How an antibody Fv meets a patch on a bacterial glutaredoxin

The surface covered here is a mixed one: a nonpolar patch formed by strand and loop residues, bordered by polar loops and by a helix that carries positive charge. It belongs to a glutaredoxin from Thermaceae, one of a family of small proteins that carry out thiol-disulfide chemistry. The binder is an antibody Fv, a heavy and a light variable domain. The structures and outcomes described are all computed estimates, and experiments would be needed to confirm them.

Target sequence: MIRVYGLTGCGPCEVVKLFLKQKNLPFEFLDVQESPEARQKVLEMVGTLTAGVVLEVNGEPIALSGVSIPKLEAWYQEYLRRWRT
Starting Fv, the first parent sequence: VH: QVQLVQSGGGVVQPRRSLRLSCAASGFTFSKYVMHWVRQAPGKGLEWVAVIRRKGSKKYYADSVKGRFTVSRDNSKNTLYLQMNSLRAEDTSVYYCARDNFDTDEFGFTYIGLDTWGQGTLVTVSS VL: QPVLTQPPSASGSPGQRVTISCSGSSSNIGSNEVNWYQQLPGTAPKLLIYSNNQRPSGVPDRFSGSKSGTSASLAISGLQSEDEAVYYCAAEDSSRSNEWVFGGGTKLTVL

Predicted starting complex, target first:
Amino acid sequence: MIRVYGLTGCGPCEVVKLFLKQKNLPFEFLDVQESPEARQKVLEMVGTLTAGVVLEVNGEPIALSGVSIPKLEAWYQEYLRRWRT
Amino acid sequence: QVQLVQSGGGVVQPRRSLRLSCAASGFTFSKYVMHWVRQAPGKGLEWVAVIRRKGSKKYYADSVKGRFTVSRDNSKNTLYLQMNSLRAEDTSVYYCARDNFDTDEFGFTYIGLDTWGQGTLVTVSS
Amino acid sequence: QPVLTQPPSASGSPGQRVTISCSGSSSNIGSNEVNWYQQLPGTAPKLLIYSNNQRPSGVPDRFSGSKSGTSASLAISGLQSEDEAVYYCAAEDSSRSNEWVFGGGTKLTVL
Repeated sequence: MIRVYGLTGCGPCEVVKLFLKQKNLPFEFLDVQESPEARQKVLEMVGTLTAGVVLEVNGEPIALSGVSIPKLEAWYQEYLRRWRT
Repeated sequence: QVQLVQSGGGVVQPRRSLRLSCAASGFTFSKYVMHWVRQAPGKGLEWVAVIRRKGSKKYYADSVKGRFTVSRDNSKNTLYLQMNSLRAEDTSVYYCARDNFDTDEFGFTYIGLDTWGQGTLVTVSS
Repeated sequence: QPVLTQPPSASGSPGQRVTISCSGSSSNIGSNEVNWYQQLPGTAPKLLIYSNNQRPSGVPDRFSGSKSGTSASLAISGLQSEDEAVYYCAAEDSSRSNEWVFGGGTKLTVL
């Protein structure tokens, strides 16, 4: 399961969600403003609530400092290598 | 201009009830988490309660759990604190505060309690 | 009892530098970011520093913050008479469902 940690209405967060939808990858979006649990998870994984969007796969986080299509494509190739069966 | 204007305080006897109001203007109220923070006379700040944007998720300090209820009416841009079973130790200035996450092209920045109301005094005395 | 520990008072002369300490635990300052608030007499608190060391618009750069381990510090350089106020440190606390916890406040006197 892919989890996306961010804020509802955040531009970079929407780009990540759109990218994942275009790749036909199911994901759960977790709003760090609305969920204390999601907020705590970001602090544990990244150490700060001043962050790029955080992608987590099977407990392994990747924080994106700024969002770009090249960064998302690189993440996607690593995702395929590690998690695709 | 981002503004929080409070009302509803006063002097009440122990075990009575009071409802505080906090009216918001200058921002889209429904997009922000809201808090109540209190300050006893001559003392420091004590967090009281938080309510999430839609109003269904609420959390309280142990000292007020079961007695206080935070609520919001997003159509009226107003935050409320219902205070029941009041005790002498509830005597404080009560502040409402906006919880702010900022966003940009890099992601998000948590600012925290960035805008506070002017405060409302509640005195609980017999 | 305040959750975060601050000295109850501090003082300095105009133009000097003053620091105000704030001590917490692994569940608050150790794992969360620190804010500082200025409270002038008879007024609501005002955000002075967020995210450990960031200043909101309108706060002069003579105010600065830092964090190390479970402790934080506010520094005020070029001290001015209008800086006379009570200063609070604050952080979320992960052991308390991310509620905000505050220091007891430090009353700064400008001599």

Binder residues carry the prefix H: or L:, and target residues carry none. Numbering runs sequentially along each chain as shown, not by an antibody scheme.

In the starting model, H:Phe108 lay in the nonpolar patch against Gly6, Leu7, Val32, Leu49 and Ala51, with H:Phe101 beside it on Leu7, Val32, Gln33 and Leu49. H:Arg53 paired with the acids Asp31 and Glu34. On the helix, Arg39 met H:Tyr110 and formed a salt bridge with L:Glu92. L:Glu33 hydrogen-bonded to Thr48.

The first trial made one substitution in CDR-H3, H:T103V. It scored level with the parent sequence, which was retained. Threonine had rested against Cys10, and valine did the same. The backbone hydrogen bond from H:Lys31 to Gln33 and the contact of H:Phe108 with Leu49 were lost. The two side chains are close in size, which may be why so little changed.

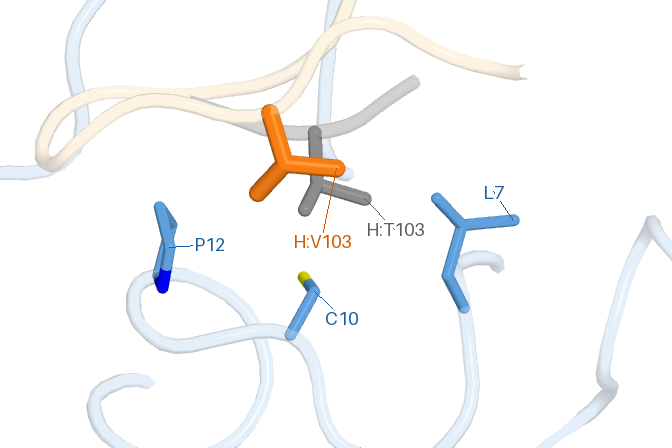
Close-up of H:T103V beside Leu7, Cys10 and Pro12, with the old side chain in gray, the new one in orange and target residues in blue. These views use one predicted model apiece and draw its polar contacts as dashes; only those that persist from model to model count as bonds in the text.

The second trial combined H:R53K/H:E105S/H:T109V/H:Y110F. It was inferior by the score, and the parent sequence stayed. Before the change, H:Arg53 held its two acids and also hydrogen-bonded to Gln33, H:Glu105 sat at the edge near Pro12, H:Thr109 touched Thr50, and H:Tyr110 hydrogen-bonded to Arg39. The new model gave no trustworthy placement, so the new contacts are unknown. Phenylalanine has no hydroxyl with which to keep the bond to Arg39, a possible cost that this trial could not isolate.

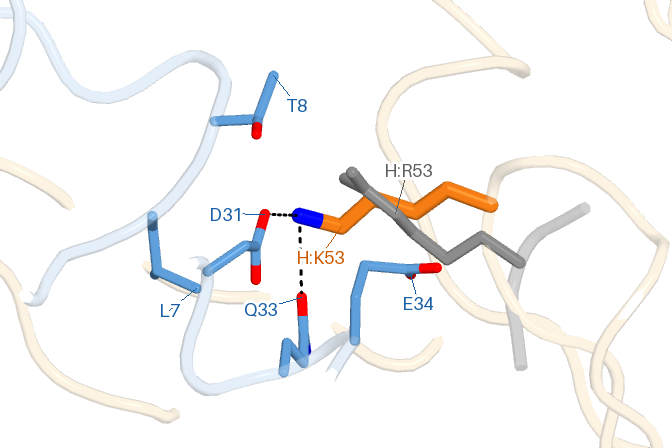
Close-up of H:R53K near Gln33, Glu34 and Asp31.

Next came H:R52N/H:F108L/H:T109V/L:E92R, which scored below the parent sequence and was not carried forward. H:Arg52 had lain along Glu34 but close to the like-charged Arg39. H:Phe108 had filled the nonpolar patch, H:Thr109 had touched Thr50, and L:Glu92 had bridged to Arg39. Again the new pose could not be trusted. Exchanging glutamate for arginine would set two positive charges against each other at Arg39, a plausible contributor among four changes.

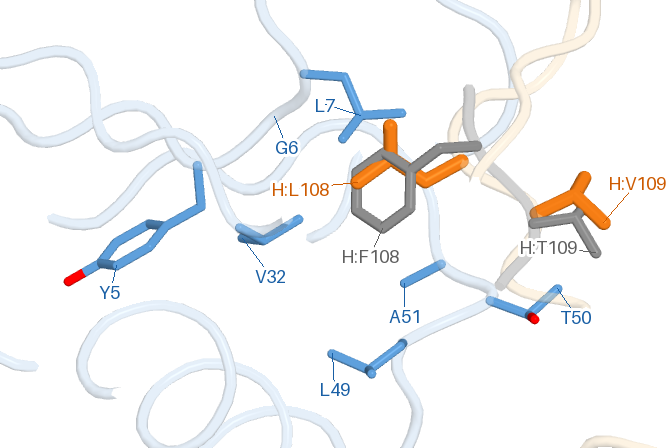
Close-up of H:F108L and H:T109V around Leu7, Val32, Leu49, Thr50 and Ala51.

The fourth trial tested H:F101L alone. The score barely distinguished it from the parent sequence, which remained in place. Leucine kept the contacts with Leu7, Val32 and Gln33 but gave up Leu49, which L:Glu33 now touched. H:Thr109 gained a hydrogen bond to Thr50, while H:Lys31 lost its backbone bond to Gln33 and H:Thr103 its contact with Cys10. Leucine is smaller but still nonpolar, which may explain the even result.

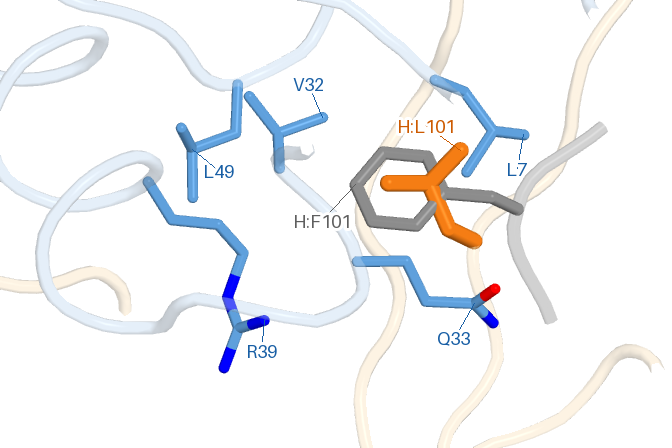
Close-up of H:F101L with Leu7, Val32, Gln33, Arg39 and Leu49.

Trial five joined H:Y32D/H:R52N/H:T103A/L:N98R. It was superior by the score and became the new parent sequence. H:Asn52 hydrogen-bonded to Glu34 and no longer crowded Arg39. L:Arg98 rested on Pro36, where asparagine had only grazed it, although it brought its own positive charge near Arg39. H:Asp32 stayed marginal beside Gln33, and H:Ala103 kept only a light touch on Cys10. H:Phe108 and H:Tyr110 gave up backbone pairings with Ala51 and Leu49. The longer reach of L:Arg98 may have helped, but the gain belongs to the set.

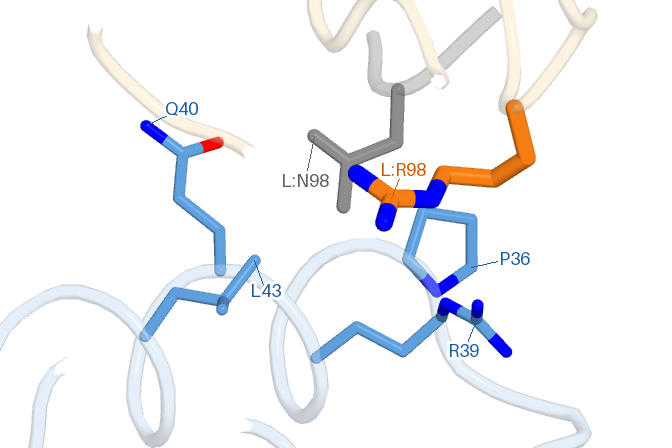
Close-up of L:N98R near Pro36, Arg39, Gln40 and Leu43.

The sixth trial changed that same light-chain position in CDR-L3, L:R98T. It scored far below the parent sequence, which was kept. Arginine had lain against Pro36, and with threonine the model found no dependable arrangement. Threonine is much shorter and probably could not reach Pro36 in the same way. Since nothing else was altered, the loss can be assigned to this substitution.

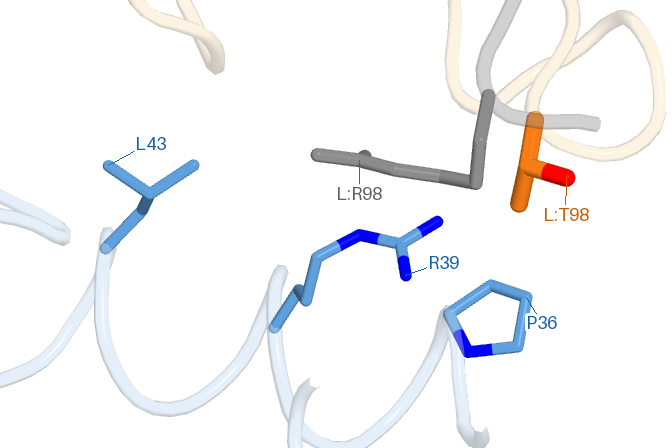
Close-up of L:R98T near Pro36, Arg39 and Leu43.

Trial seven grouped H:F101Y/H:T109A/L:E33Q/L:S94T, and the set was computed to be unfavorable, so the parent sequence stood. H:Tyr101 kept Leu7, Val32 and Gln33 but exchanged Leu49 for Arg39. H:Ala109 merely grazed Leu49 and Thr50, and L:Thr94 made firmer contact with Gln40. L:Gln33 lost the hydrogen bond to Thr48 and turned to Leu43 and Leu49. Backbone bonds from H:Phe106 to Gly66 and from H:Tyr110 to Thr50 also disappeared. Losing the acid's bond to Thr48 is one likely cost.

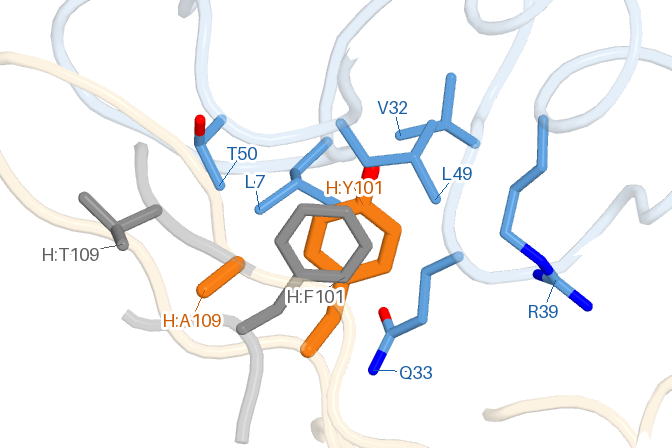
Close-up of H:F101Y and H:T109A near Leu7, Val32, Gln33, Arg39, Leu49 and Thr50.

The eighth trial paired two CDR changes with one at the rim, H:V33P/H:E105S/L:E33D. It came out even with the parent sequence, which did not change. H:Pro33 touched Gln33 as valine had, and H:Ser105 stayed peripheral near Pro12. L:Asp33 kept the hydrogen bond to Thr48 with less contact around it. H:Arg53 lost its hold on Gln33, whereas L:Ser51 gained a hydrogen bond to Thr50. Aspartate retains the acid group, which may be why Thr48 was still held.

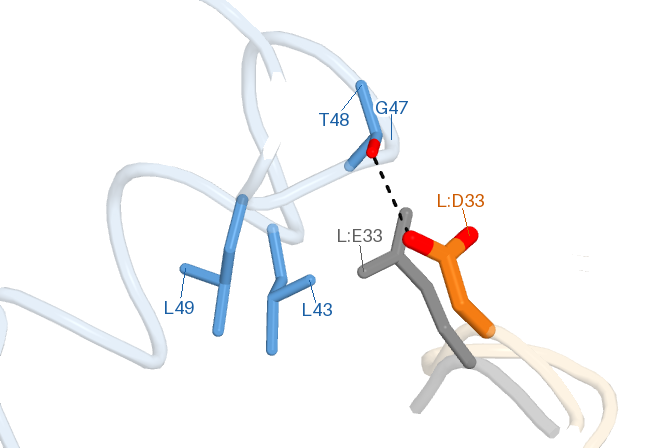
Close-up of L:E33D with Leu43, Gly47, Thr48 and Leu49.

In trial nine, H:D104M/H:F108Y/H:T109L/L:E92Q scored far below the parent sequence and was set aside. H:Phe108 had been packed among Gly6, Leu7, Cys13, Gly52 and Val53, H:Asp104 and H:Thr109 had lain lightly by Pro12 and Thr50, and L:Glu92 had held its salt bridge to Arg39. No reliable pose replaced these contacts. Glutamine carries no charge and cannot form that salt bridge, one possible reason among four changes.

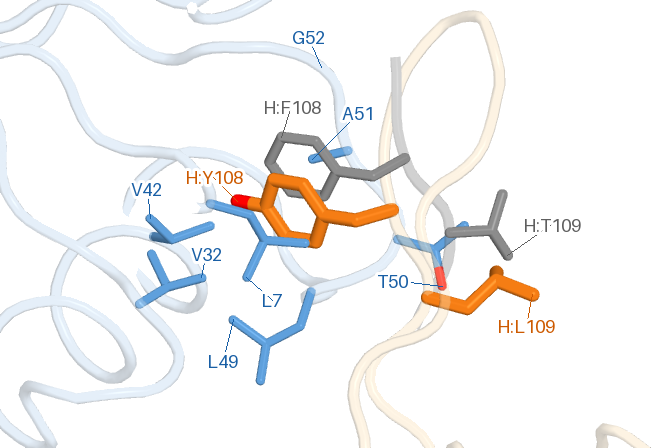
Close-up of H:F108Y and H:T109L near Leu7, Val32, Val42, Leu49, Thr50, Ala51 and Gly52.

The tenth trial, H:R53K/H:D104T/H:F106S, scored above the parent sequence and replaced it. H:Lys53 kept the hydrogen bond to Gln33 and added a salt bridge with Glu34. H:Thr104 remained marginal at Pro12. H:Ser106 gave up the contact and backbone pairing with Gly66, while H:Phe108 recovered Val32, Leu49 and its backbone pairing with Ala51. H:Tyr110 lost its hydrogen bond to Arg39. Lysine preserves the positive charge facing Glu34, which may have helped, though H:R53K had also been part of the unsuccessful second trial.

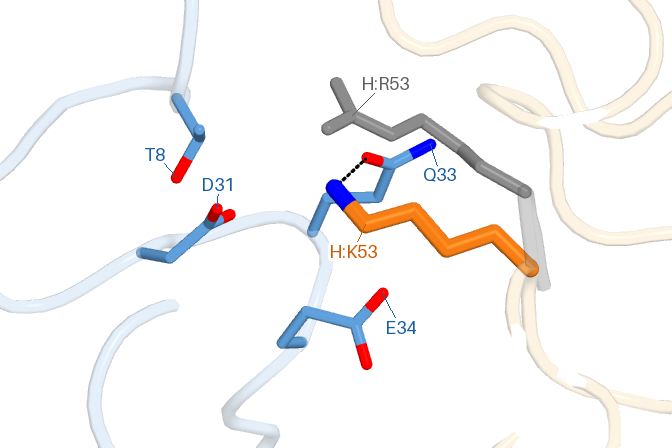
Close-up of H:R53K with Thr8, Asp31, Gln33 and Glu34.

Trial eleven put H:F101L together with three light-chain changes, L:S31N/L:S51R/L:S94E. The result was far inferior by the score, and the parent sequence was kept. L:Ser31 had sat near Gln40 and Leu43, L:Ser51 near Thr48 and Thr50, and L:Ser94 had hydrogen-bonded to Gln40. The new placement was too uncertain to read. As H:F101L alone had earlier scored level, the larger light-chain residues are suspects, but that test used a different parent.

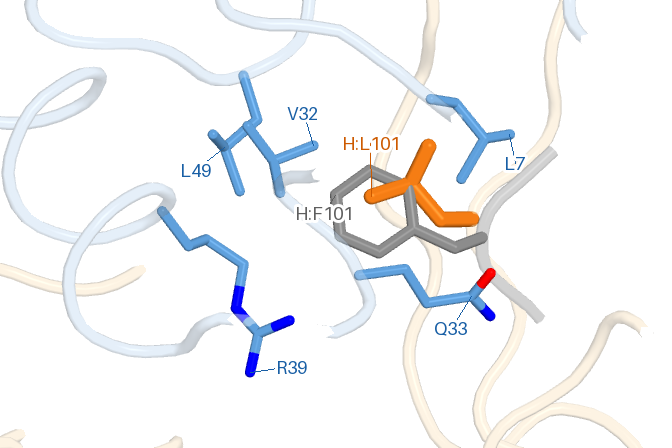
Close-up of H:F101L with Leu7, Val32, Gln33, Arg39 and Leu49.

The twelfth trial was the single substitution H:S106I in CDR-H3. It was computed to be favorable and was carried forward. Serine had only skimmed a ring of residues including Pro12, Ala51, Gly52 and Gly66, and isoleucine settled firmly against Gly66. A larger nonpolar side chain probably makes better use of this spot than a small polar one.

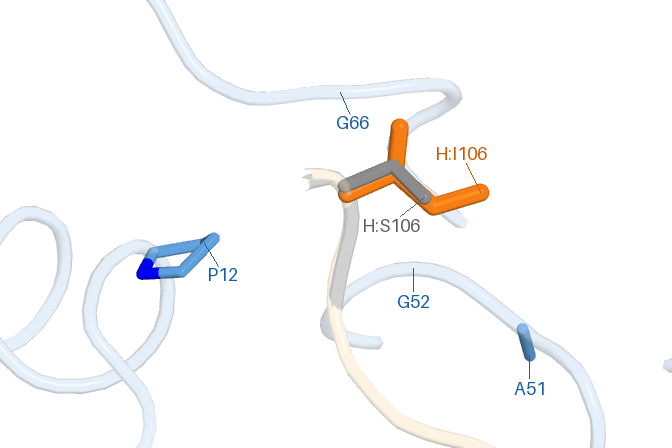
Close-up of H:S106I with Pro12, Ala51, Gly52 and Gly66.

Trial thirteen returned to CDR-L3 with L:R98L alone. It neither gained nor lost appreciably by the score, and the parent sequence stayed. The arginine side chain had hydrogen-bonded to the backbone of Gln33 and Glu34 while resting on Pro36. Leucine kept only Pro36, and L:Asn32 gained a hydrogen bond to Gln40. Relief from the like charge of Arg39 may have offset the lost bonds.

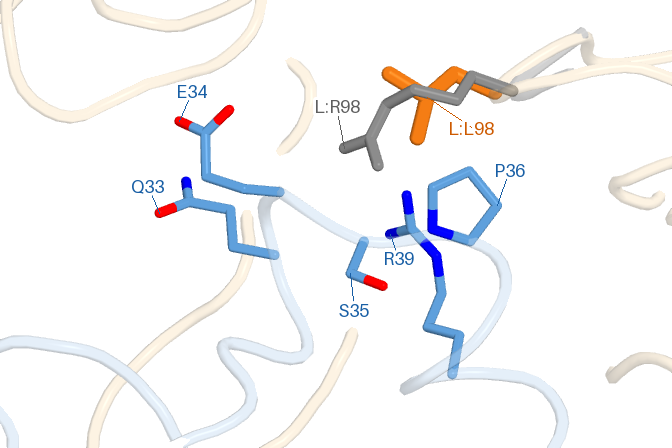
Close-up of L:R98L near Gln33, Glu34, Ser35, Pro36 and Arg39.

Trial fourteen tested H:N52Q/H:F101L/H:G107E/L:N32S, which scored below the parent sequence and went no further. H:Gln52 hydrogen-bonded to the backbone of Glu34, and H:Glu107 reached Thr50 and Ala51. H:Leu101 lost Arg39 and Leu49, L:Ser32 stayed marginal near Leu43, and H:Lys53 lost its salt bridge with Glu34. With contacts both won and lost, the model does not explain the decline.

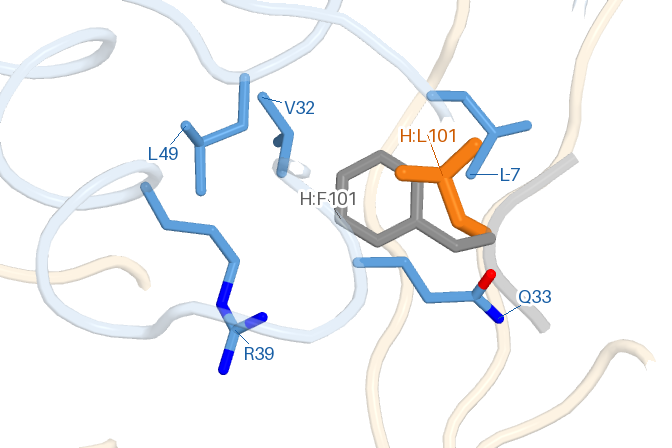
Close-up of H:F101L with Leu7, Val32, Gln33, Arg39 and Leu49.

The fifteenth trial brought together H:V33P/H:T109V/L:E33D/L:Q54K. It was superior by the score and became the parent sequence. H:Pro33 touched Gln33 more firmly than valine had. H:Val109 kept its contact with Thr50 but not the hydrogen bond, and L:Asp33 still hydrogen-bonded to Thr48 and to the backbone of Leu49. L:Lys54 brushed Thr50, where glutamine had met nothing. H:Lys53 lost its salt bridge with Glu34. Keeping the acid at L:33 is consistent with the result, but no single change can claim it.

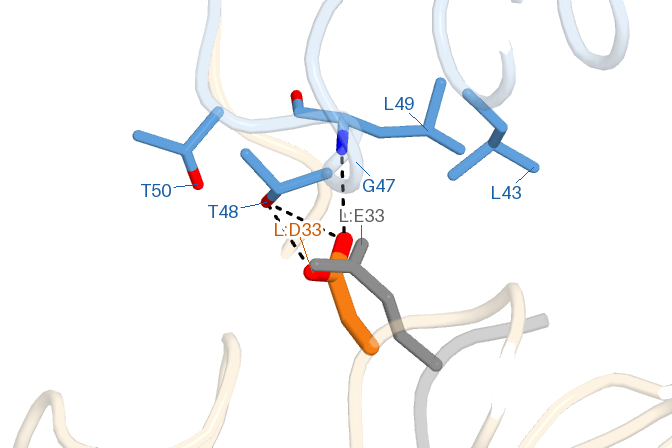
Close-up of L:E33D with Leu43, Gly47, Thr48, Leu49 and Thr50.

That last parent was the best design overall, scoring far above the starting Fv, with a confidently modelled interface.

Final Fv sequence: VH: QVQLVQSGGGVVQPRRSLRLSCAASGFTFSKDPMHWVRQAPGKGLEWVAVINKKGSKKYYADSVKGRFTVSRDNSKNTLYLQMNSLRAEDTSVYYCARDNFDATEIGFVYIGLDTWGQGTLVTVSS VL: QPVLTQPPSASGSPGQRVTISCSGSSSNIGSNDVNWYQQLPGTAPKLLIYSNNKRPSGVPDRFSGSKSGTSASLAISGLQSEDEAVYYCAAEDSSRSREWVFGGGTKLTVL

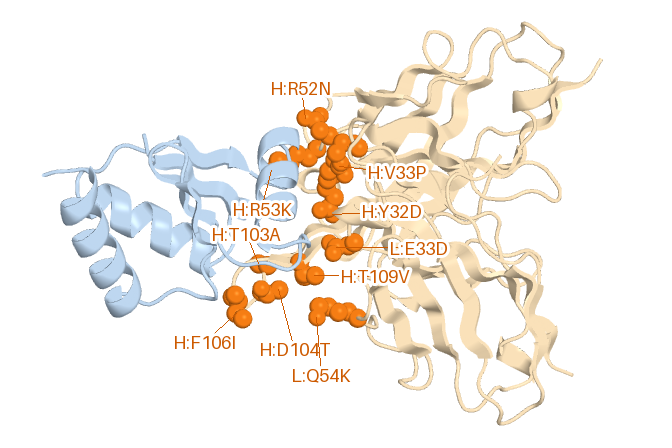
The whole final complex, with the target in pale blue, the binder in pale orange and the side chains that differ from the start as orange spheres.

The predictions favor a nonpolar center with charges placed around it. H:108 carried the most contacts as phenylalanine, and the leucine and tyrosine versions appeared only in sets that scored lower. H:101 also suits phenylalanine; leucine was tolerated alone but never improved a design. At H:106, isoleucine was favored over serine in a direct test, though never compared directly with the original phenylalanine.

Around this center, an acid at L:92 suits Arg39, and an acid at L:33 suits Thr48; sets that removed either one scored lower. A positive residue at H:53 suits Glu34, with lysine appearing in both better and worse sets. L:98 needs a side chain long enough to rest on Pro36: arginine and leucine scored alike, while threonine was strongly unfavorable. Valine at H:109 is acceptable in the final setting, but it too had mixed company. The predictions advise against shortening L:98 and, less certainly, against giving up the acids that face Arg39 and Thr48 or replacing H:Phe108.